# A helical minibinder against a Methylobacteriaceae minor capsid protein

Target, a minor capsid protein from Methylobacteriaceae (possibly one domain of it): MRLDLLADFLELRGIGTPGIDIFEDQMPADCRTGVLLKLPLQGIDIDHELPGYFRGKVQAIVRAQKAEDGDRLAKRVMDALTLYRHGLVDKEGREVLFINHMRPKTLPIIYPRSEGNGKEWSINMDASYVLR

Starting binder, 84 residues: NKKRWKRRIRLFKKVYPKFEQYLRSRGISPSEISSERELLKYFKQFVDYKAKNYSDSYDSEGEELLDIMYYIANRLEDLIKASQ

A model of the two together, with the target as the first chain:
């Protein structure tokens, strides 16, 4: 999975700006409103009989101070990441990521931050994709 | 290692009969498919149908079969595009 391409895609969808309020792997502790993209800690398995094909999870975490703002942002992120037969290109215009599907199994899950103020919404996507 | 690849081969062998059954349920005879593009079109529709109607919570064989079907569709599309 290419989280950098998903972050760029969220920018194209008007969700935010990578490096300002869209982050990969870690979000700054002082960020009050934003989106974090991450992969599962246990990694994504390689299927040697299906080279270049992957099935795995992608997580988006929405941080917001007010429940209403977080609910709206979480829905926008979940809807934007719900994809079917969608190719994403690198900086050279090559389609290096093709998503067969990416879809949530649940609505966003709300929890308080472990440190700092505000709340976080966990968006858990199941994905089938090819890396080229 | 022998048990794993035998299972994978068995699942690959299941793909075509399921695709044929899907075609017949749509009133399409396999002999009526006249081009690689038409074949790819129907196969992608078949895979999308299976993906939409599959629950990963109840059938691990079904999940593995869906992986194989997606892989075949992805590879078939790449080969057809490369031949253009």
């Amino acid at each position: 999975m290419r989280l950098d391409l998903l972050a760029d895609f969220l920018e194209l969808r008007g969700i935010g700006t990578p490096g300002i309020d869209i982050f990969e792997d870690q979000m700054p502790a002082d960020c009050r409103t934003g989106v974090l993209l991450k992969l599962p800690l246990q990694g994504i398995d390689i299927d040697h009989e299906l080279p270049g094909y992957f099935r795995g999870k992608v997580q988006a975490i929405v941080r917001a101070q007010k429940a209403e703002d977080g609910d709206r942002l979480a829905k926008r992120v979940m809807d934007a990441l719900t994809l079917y037969r969608h190719g994403l290109v690198d900086k050279e215009g090559r389609e290096v990521l093709f998503i067969n599907h990416m879809r949530p199994k649940t609505l966003p899950i709300i929890y308080p931050r472990s440190e700092g103020n505000g709340k976080e919404w966990s968006i858990n996507m199941d994905a089938s994709y090819v890396l080229r | 290692n022998k048990k794993r690849w035998k299972r994978r081969i068995r699942l690959f062998k299941k793909v075509y009969p399921k695709f044929e059954q899907y075609l017949r349920s749509r009133g399409i005879s396999p002999s009526e498919i006249s081009s690689e593009r038409e074949l790819l079109k129907y196969f992608k529709q078949f895979v999308d149908y299976k993906a939409k109607n599959y629950s990963d919570s109840y059938d691990s064989e079904g999940e593995e079969l869906l992986d194989i079907m997606y892989y075949i569709a992805n590879r078939l599309e790449d080969l057809i595009k490369a031949s253009q």

The site spans several target strands and neighbouring loops. Binder helix 1 meets the loop carrying target D47, E49 and L50, helix 2 lies by target R85 and R103, and helix 3 crosses target Y53, R55, N100 and H101.

Binding was never measured, and every structure and outcome here is a computed prediction. Each step modifies the incumbent, the best design so far. Residues belong to the binder unless marked as the target's.

## 1. E36L, A51Y and K81R

With E36L, A51Y and K81R, the design ranks higher and becomes the incumbent. In helix 2, A51 makes only a backbone hydrogen bond to target R103, whereas Y51 rests against target Y84 and H101. Nearby, D48 gains a hydrogen bond to target Y84. R81 adds a salt bridge to target E95, and L36 stays off the interface. Either contacting substitution could explain the gain.

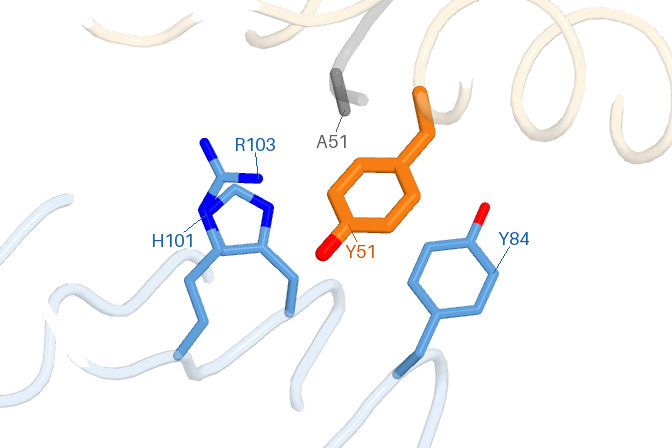
A51Y beside target Y84, H101 and R103, with the old side chain gray, the new one orange and target residues blue. Only one of the repeated predictions is pictured each time, with dashes for its possible hydrogen bonds; the description keeps to bonds found in a majority of the models.

## 2. Y51K and E63W

Y51K with E63W ranks far lower. K51 keeps target Y84 but loses target H101 and brings positive charge near target R103. W63 trades a salt bridge with target R55 for broader packing. Both charge changes look unfavorable, though their effects cannot be separated.

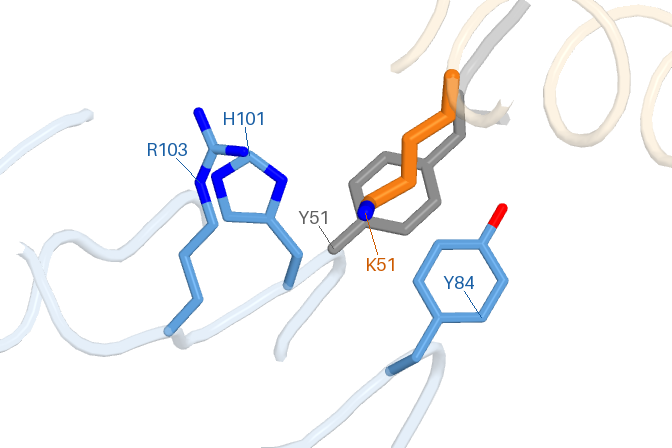
Y51K with target Y84, H101 and R103.

## 3. L66Q, Y70L and D78Y

Three helix 3 substitutions, L66Q, Y70L and D78Y, send the design far lower. In the incumbent, L66 grazes target H101, Y70 sits among target Y53, N100, H101 and S128, and D78 pairs with target R132. The variant cannot be placed reliably, so its contacts are unknown.

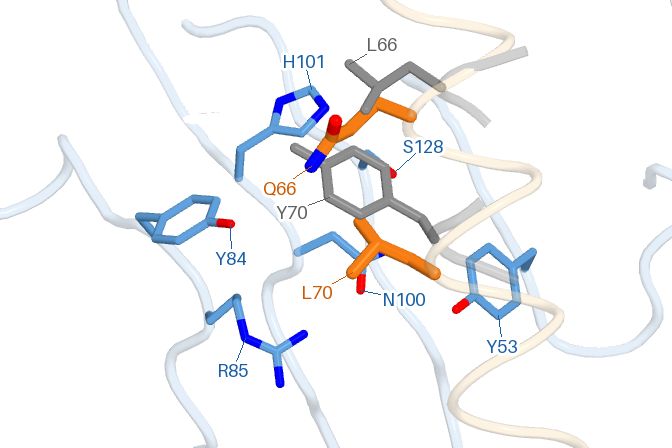
Y70L and L66Q near target Y53, N100, H101 and S128.

## 4. R8A, Y54R and D67E

The variant carrying R8A, Y54R and D67E ranks far lower. A8 gives up salt bridges to target D47 and E49, and R54 puts a like charge beside target R103. E67 stays acidic yet loses the hydrogen bond to target Y53 and the salt bridge to target R55, suggesting that length matters here.

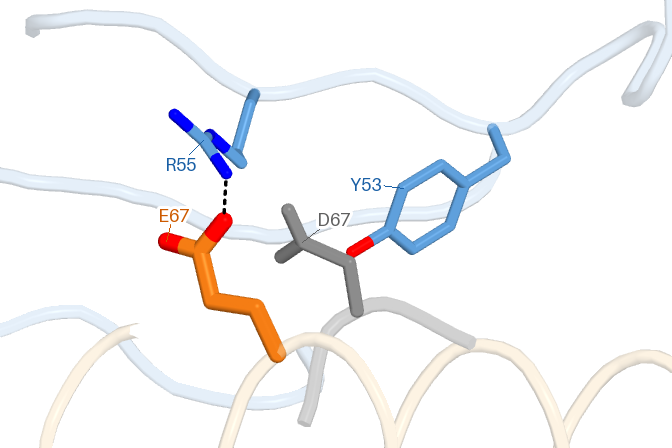
D67E with target Y53 and R55.

## 5. F12Y and E64R

F12Y and E64R together rank higher and are carried forward. E64 has no lasting contact, but R64 bridges to target D47 and E49 and leans on target L50. Position 12 releases target L50 as L11 takes it up, and R7 reaches target P51. Complementing the acidic loop is a plausible source of the gain.

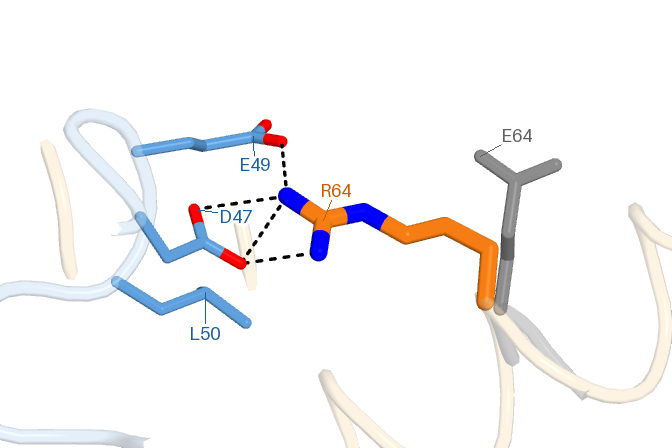
E64R with target D47, E49 and L50.

## 6. Y54N and Y70D

Combining Y54N with Y70D gives a far lower rank. N54 loses a hydrogen bond to target R55 and only brushes target R103. D70 hydrogen-bonds to target S128 but lets go of target H101. A small, charged group is probably a poor replacement for a packed ring.

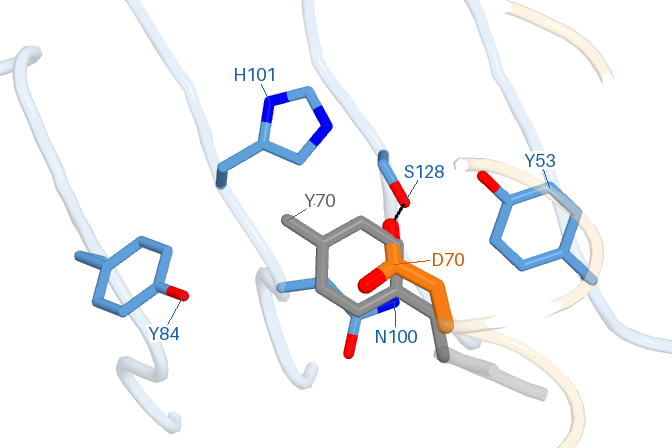
Y70D among target Y53, N100, H101 and S128.

## 7. D48E and R64V

After D48E and R64V, the design ranks far lower. E48 stays against target Y84 but lacks the salt bridge to target R85. Short, uncharged V64 engages none of target D47, E49 or L50. This fits a role for R64, although D48E may share the blame.

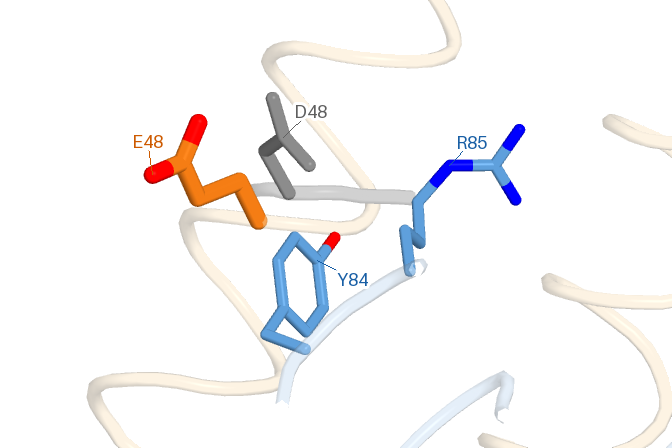
D48E with target Y84 and R85.

## 8. R7A and Y70L

R7A plus Y70L ranks lower. A7 no longer reaches target P51. L70 retains target Y53 and N100 but loses target H101 and S128, so leucine seems to fill only part of the ring's space.

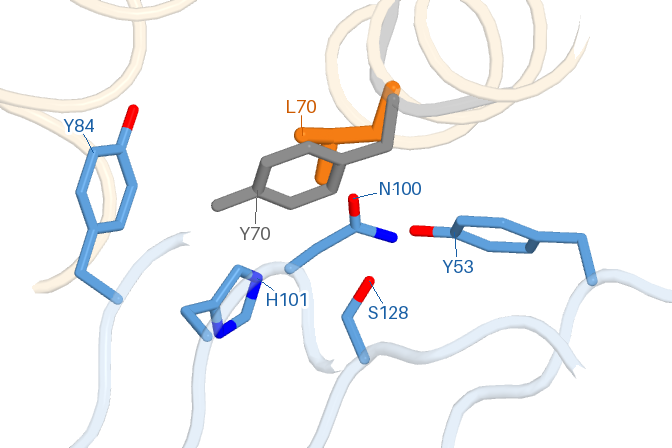
Y70L among target Y53, N100, H101 and S128.

## 9. Y54S, D67F and Y71L

Y54S, D67F and Y71L leave the design ranked far lower, with no trustworthy model of the complex. Phenylalanine cannot reproduce the polar bonds of D67 to target Y53 and R55. The other substitutions remove rings that lie against target R103 (Y54) and target L50 and P51 (Y71). Any of these losses could contribute.

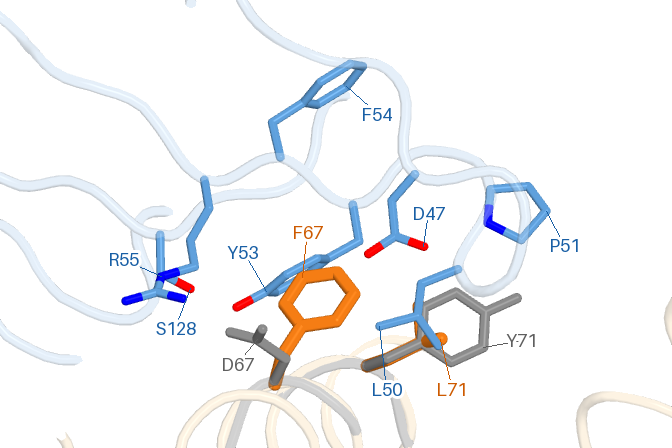
D67F and Y71L laid onto the incumbent's pose, near target L50, P51, Y53 and R55.

## 10. V47A and Y70F

With V47A and Y70F, the rank is about unchanged and the incumbent stays. Position 47 remains marginal to the interface. F70 loses the hydrogen bond to target H101 but still contacts target N100 and H101, and exchanges target Y53 and S128 for target Y84 and R85. The ring appears more important than its hydroxyl.

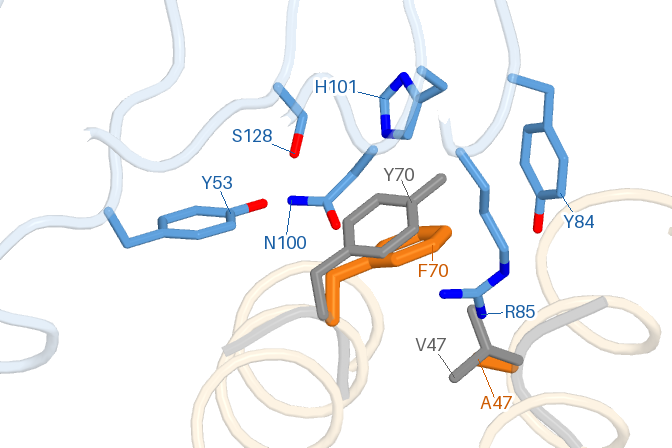
Y70F and V47A near target Y53, Y84, R85, N100 and H101.

## 11. R64Q and D67V

The pair R64Q and D67V ranks far lower. It removes the charges that link R64 to target D47 and E49, and D67 to target R55. Those losses are a likely cause, but the variant's placement is too uncertain to show new contacts.

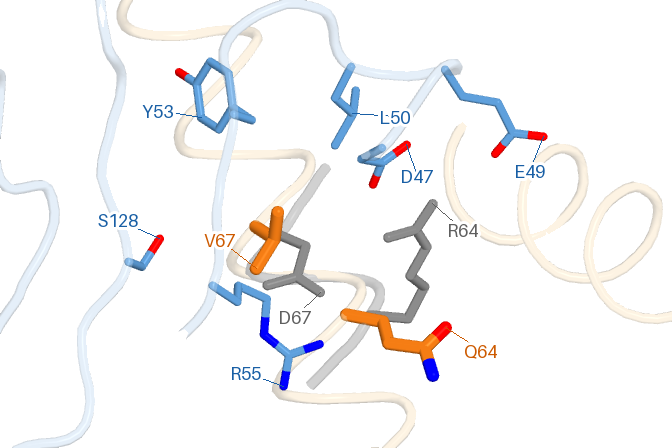
D67V and R64Q near target D47, E49, Y53 and R55.

## 12. Y54Q and E63F

Y54Q and E63F produce a far lower rank. Both original residues engage target R55, Y54 by a hydrogen bond and E63 by a salt bridge. That arginine may need polar partners, though no dependable pose emerges to confirm it.

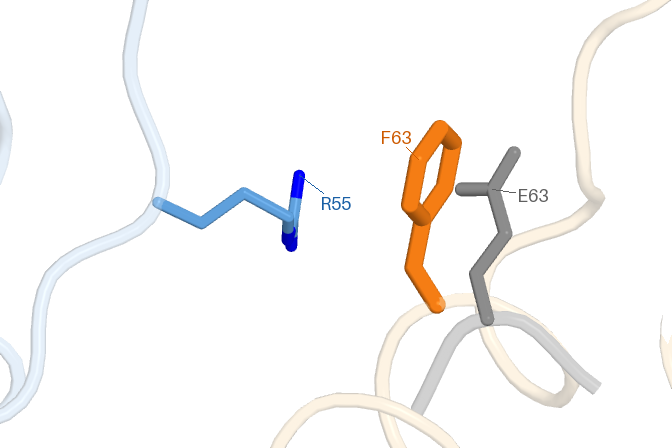
E63F beside target R55.

## 13. R8Y and A73L

R8Y with A73L ranks higher, giving a new incumbent. Position 8 has no stable target contact before or after. L73 reaches target R85, which alanine does not, and E77 gains a salt bridge to the same residue. R7 also adds a hydrogen bond to the backbone of target E49. Leucine packing along the arginine may help, but it is not tested alone.

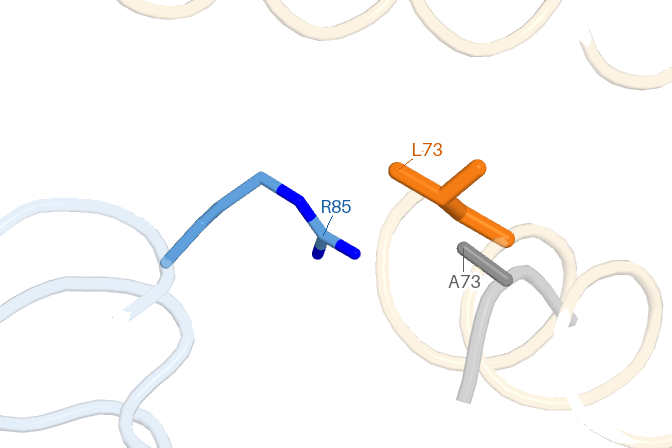
A73L beside target R85.

## 14. S55K, Y71I and E77F

The design ranks lower with S55K, Y71I and E77F. I71 keeps target L50 and Y53 but loses target P51, while F77 replaces the salt bridge to target R85 with packing. Position 55 only skims target R103 either way. The smaller footprint or the missing charge could be responsible.

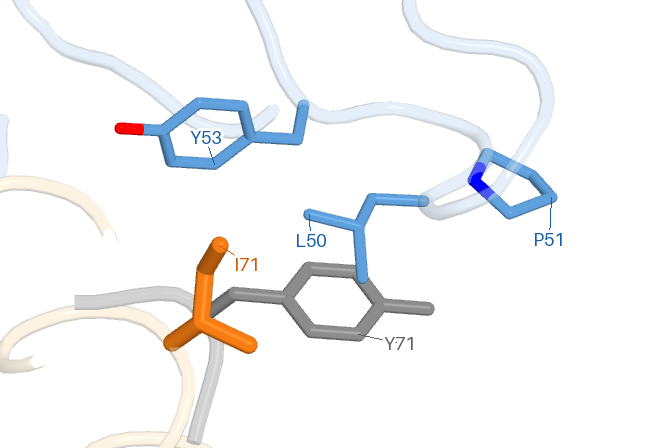
Y71I with target L50, P51 and Y53.

## 15. K44Q, S55I and Y70F

K44Q, S55I and Y70F rank about level with the incumbent and are not kept. Position 44 still hardly meets target R85, and I55 takes over packing against target R103 from Y54. F70 retains target Y53, N100 and H101, again suggesting that the hydroxyl is dispensable.

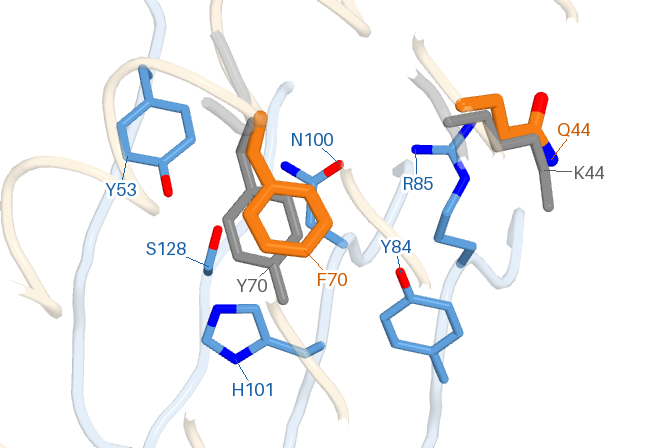
Y70F and K44Q near target Y53, Y84, R85, N100 and H101.

## 16. E32K and I68V

E32K and I68V leave the rank much the same, so the incumbent stands. Position 32 lies in a loop without steady target contact. V68 preserves the packing against target L50 despite having one carbon fewer.

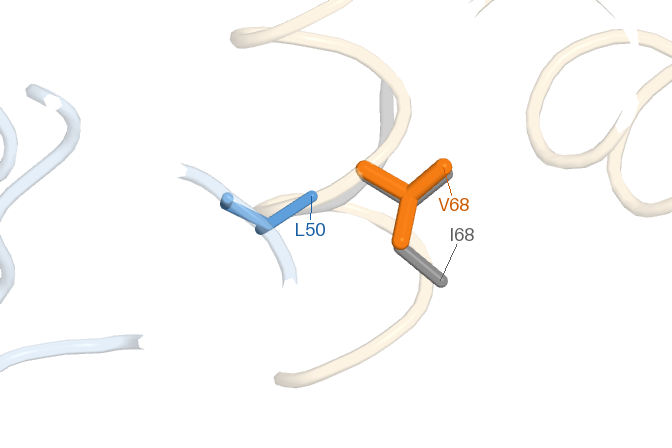
I68V beside target L50.

## 17. I68G and L73Q

I68G together with L73Q ranks far lower. G68 nearly loses touch with target L50, and Y70 comes away from target Y53, while Q73 still lies against target R85. Glycine may both leave a gap and loosen helix 3, though a polar residue at 73 could also cost something.

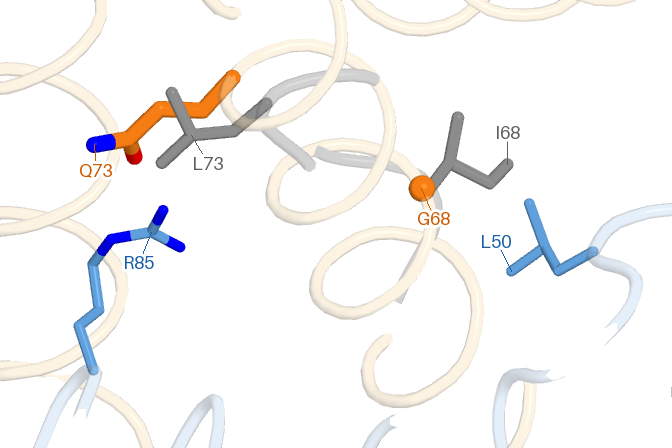
L73Q and I68G with target R85 and L50.

## The resulting design

The best design comes from step 13 and ranks far higher than the start, with a confidently predicted interface. It carries R8Y, F12Y, E36L, A51Y, E64R, A73L and K81R.

Final sequence: NKKRWKRYIRLYKKVYPKFEQYLRSRGISPSEISSLRELLKYFKQFVDYKYKNYSDSYDSEGERLLDIMYYILNRLEDLIRASQ

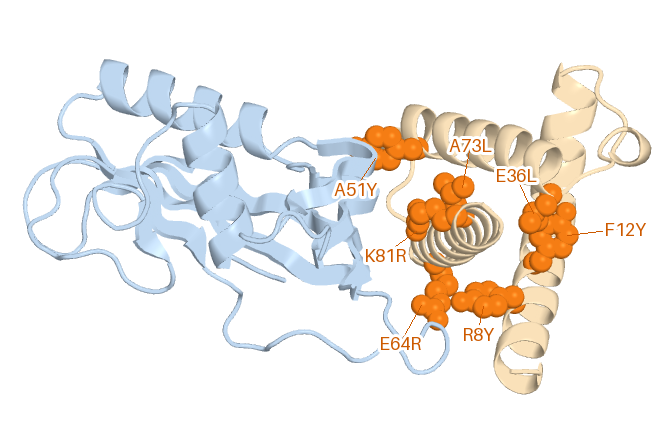
The final complex, with the target pale blue, the binder pale orange and side chains that differ from the start as orange spheres.

## What this target wants

Every step changes several residues, so individual preferences are inferences. The predictions favor an interface carried mainly by helix 3. It needs an aromatic ring at 70, tyrosine or phenylalanine, against target N100 and H101, and aspartate at 67 for target Y53 and R55. Arginine at 64 complements target D47 and E49. Tyrosine at 71 and isoleucine or valine at 68 cover target L50. Leucine at 73 and glutamate at 77 engage target R85, while D78 pairs with target R132.

On the flanks, the favored design sets D48 and Y51 against target Y84, Y54 against target R103, and R7, R10, L11 and K14 around target E49.

The predictions argue against non-aromatic residues at 70, replacing D67 even with glutamate, removing the charge at 63 or 64, glycine at 68, and positive charge at 51 or 54 beside target R103.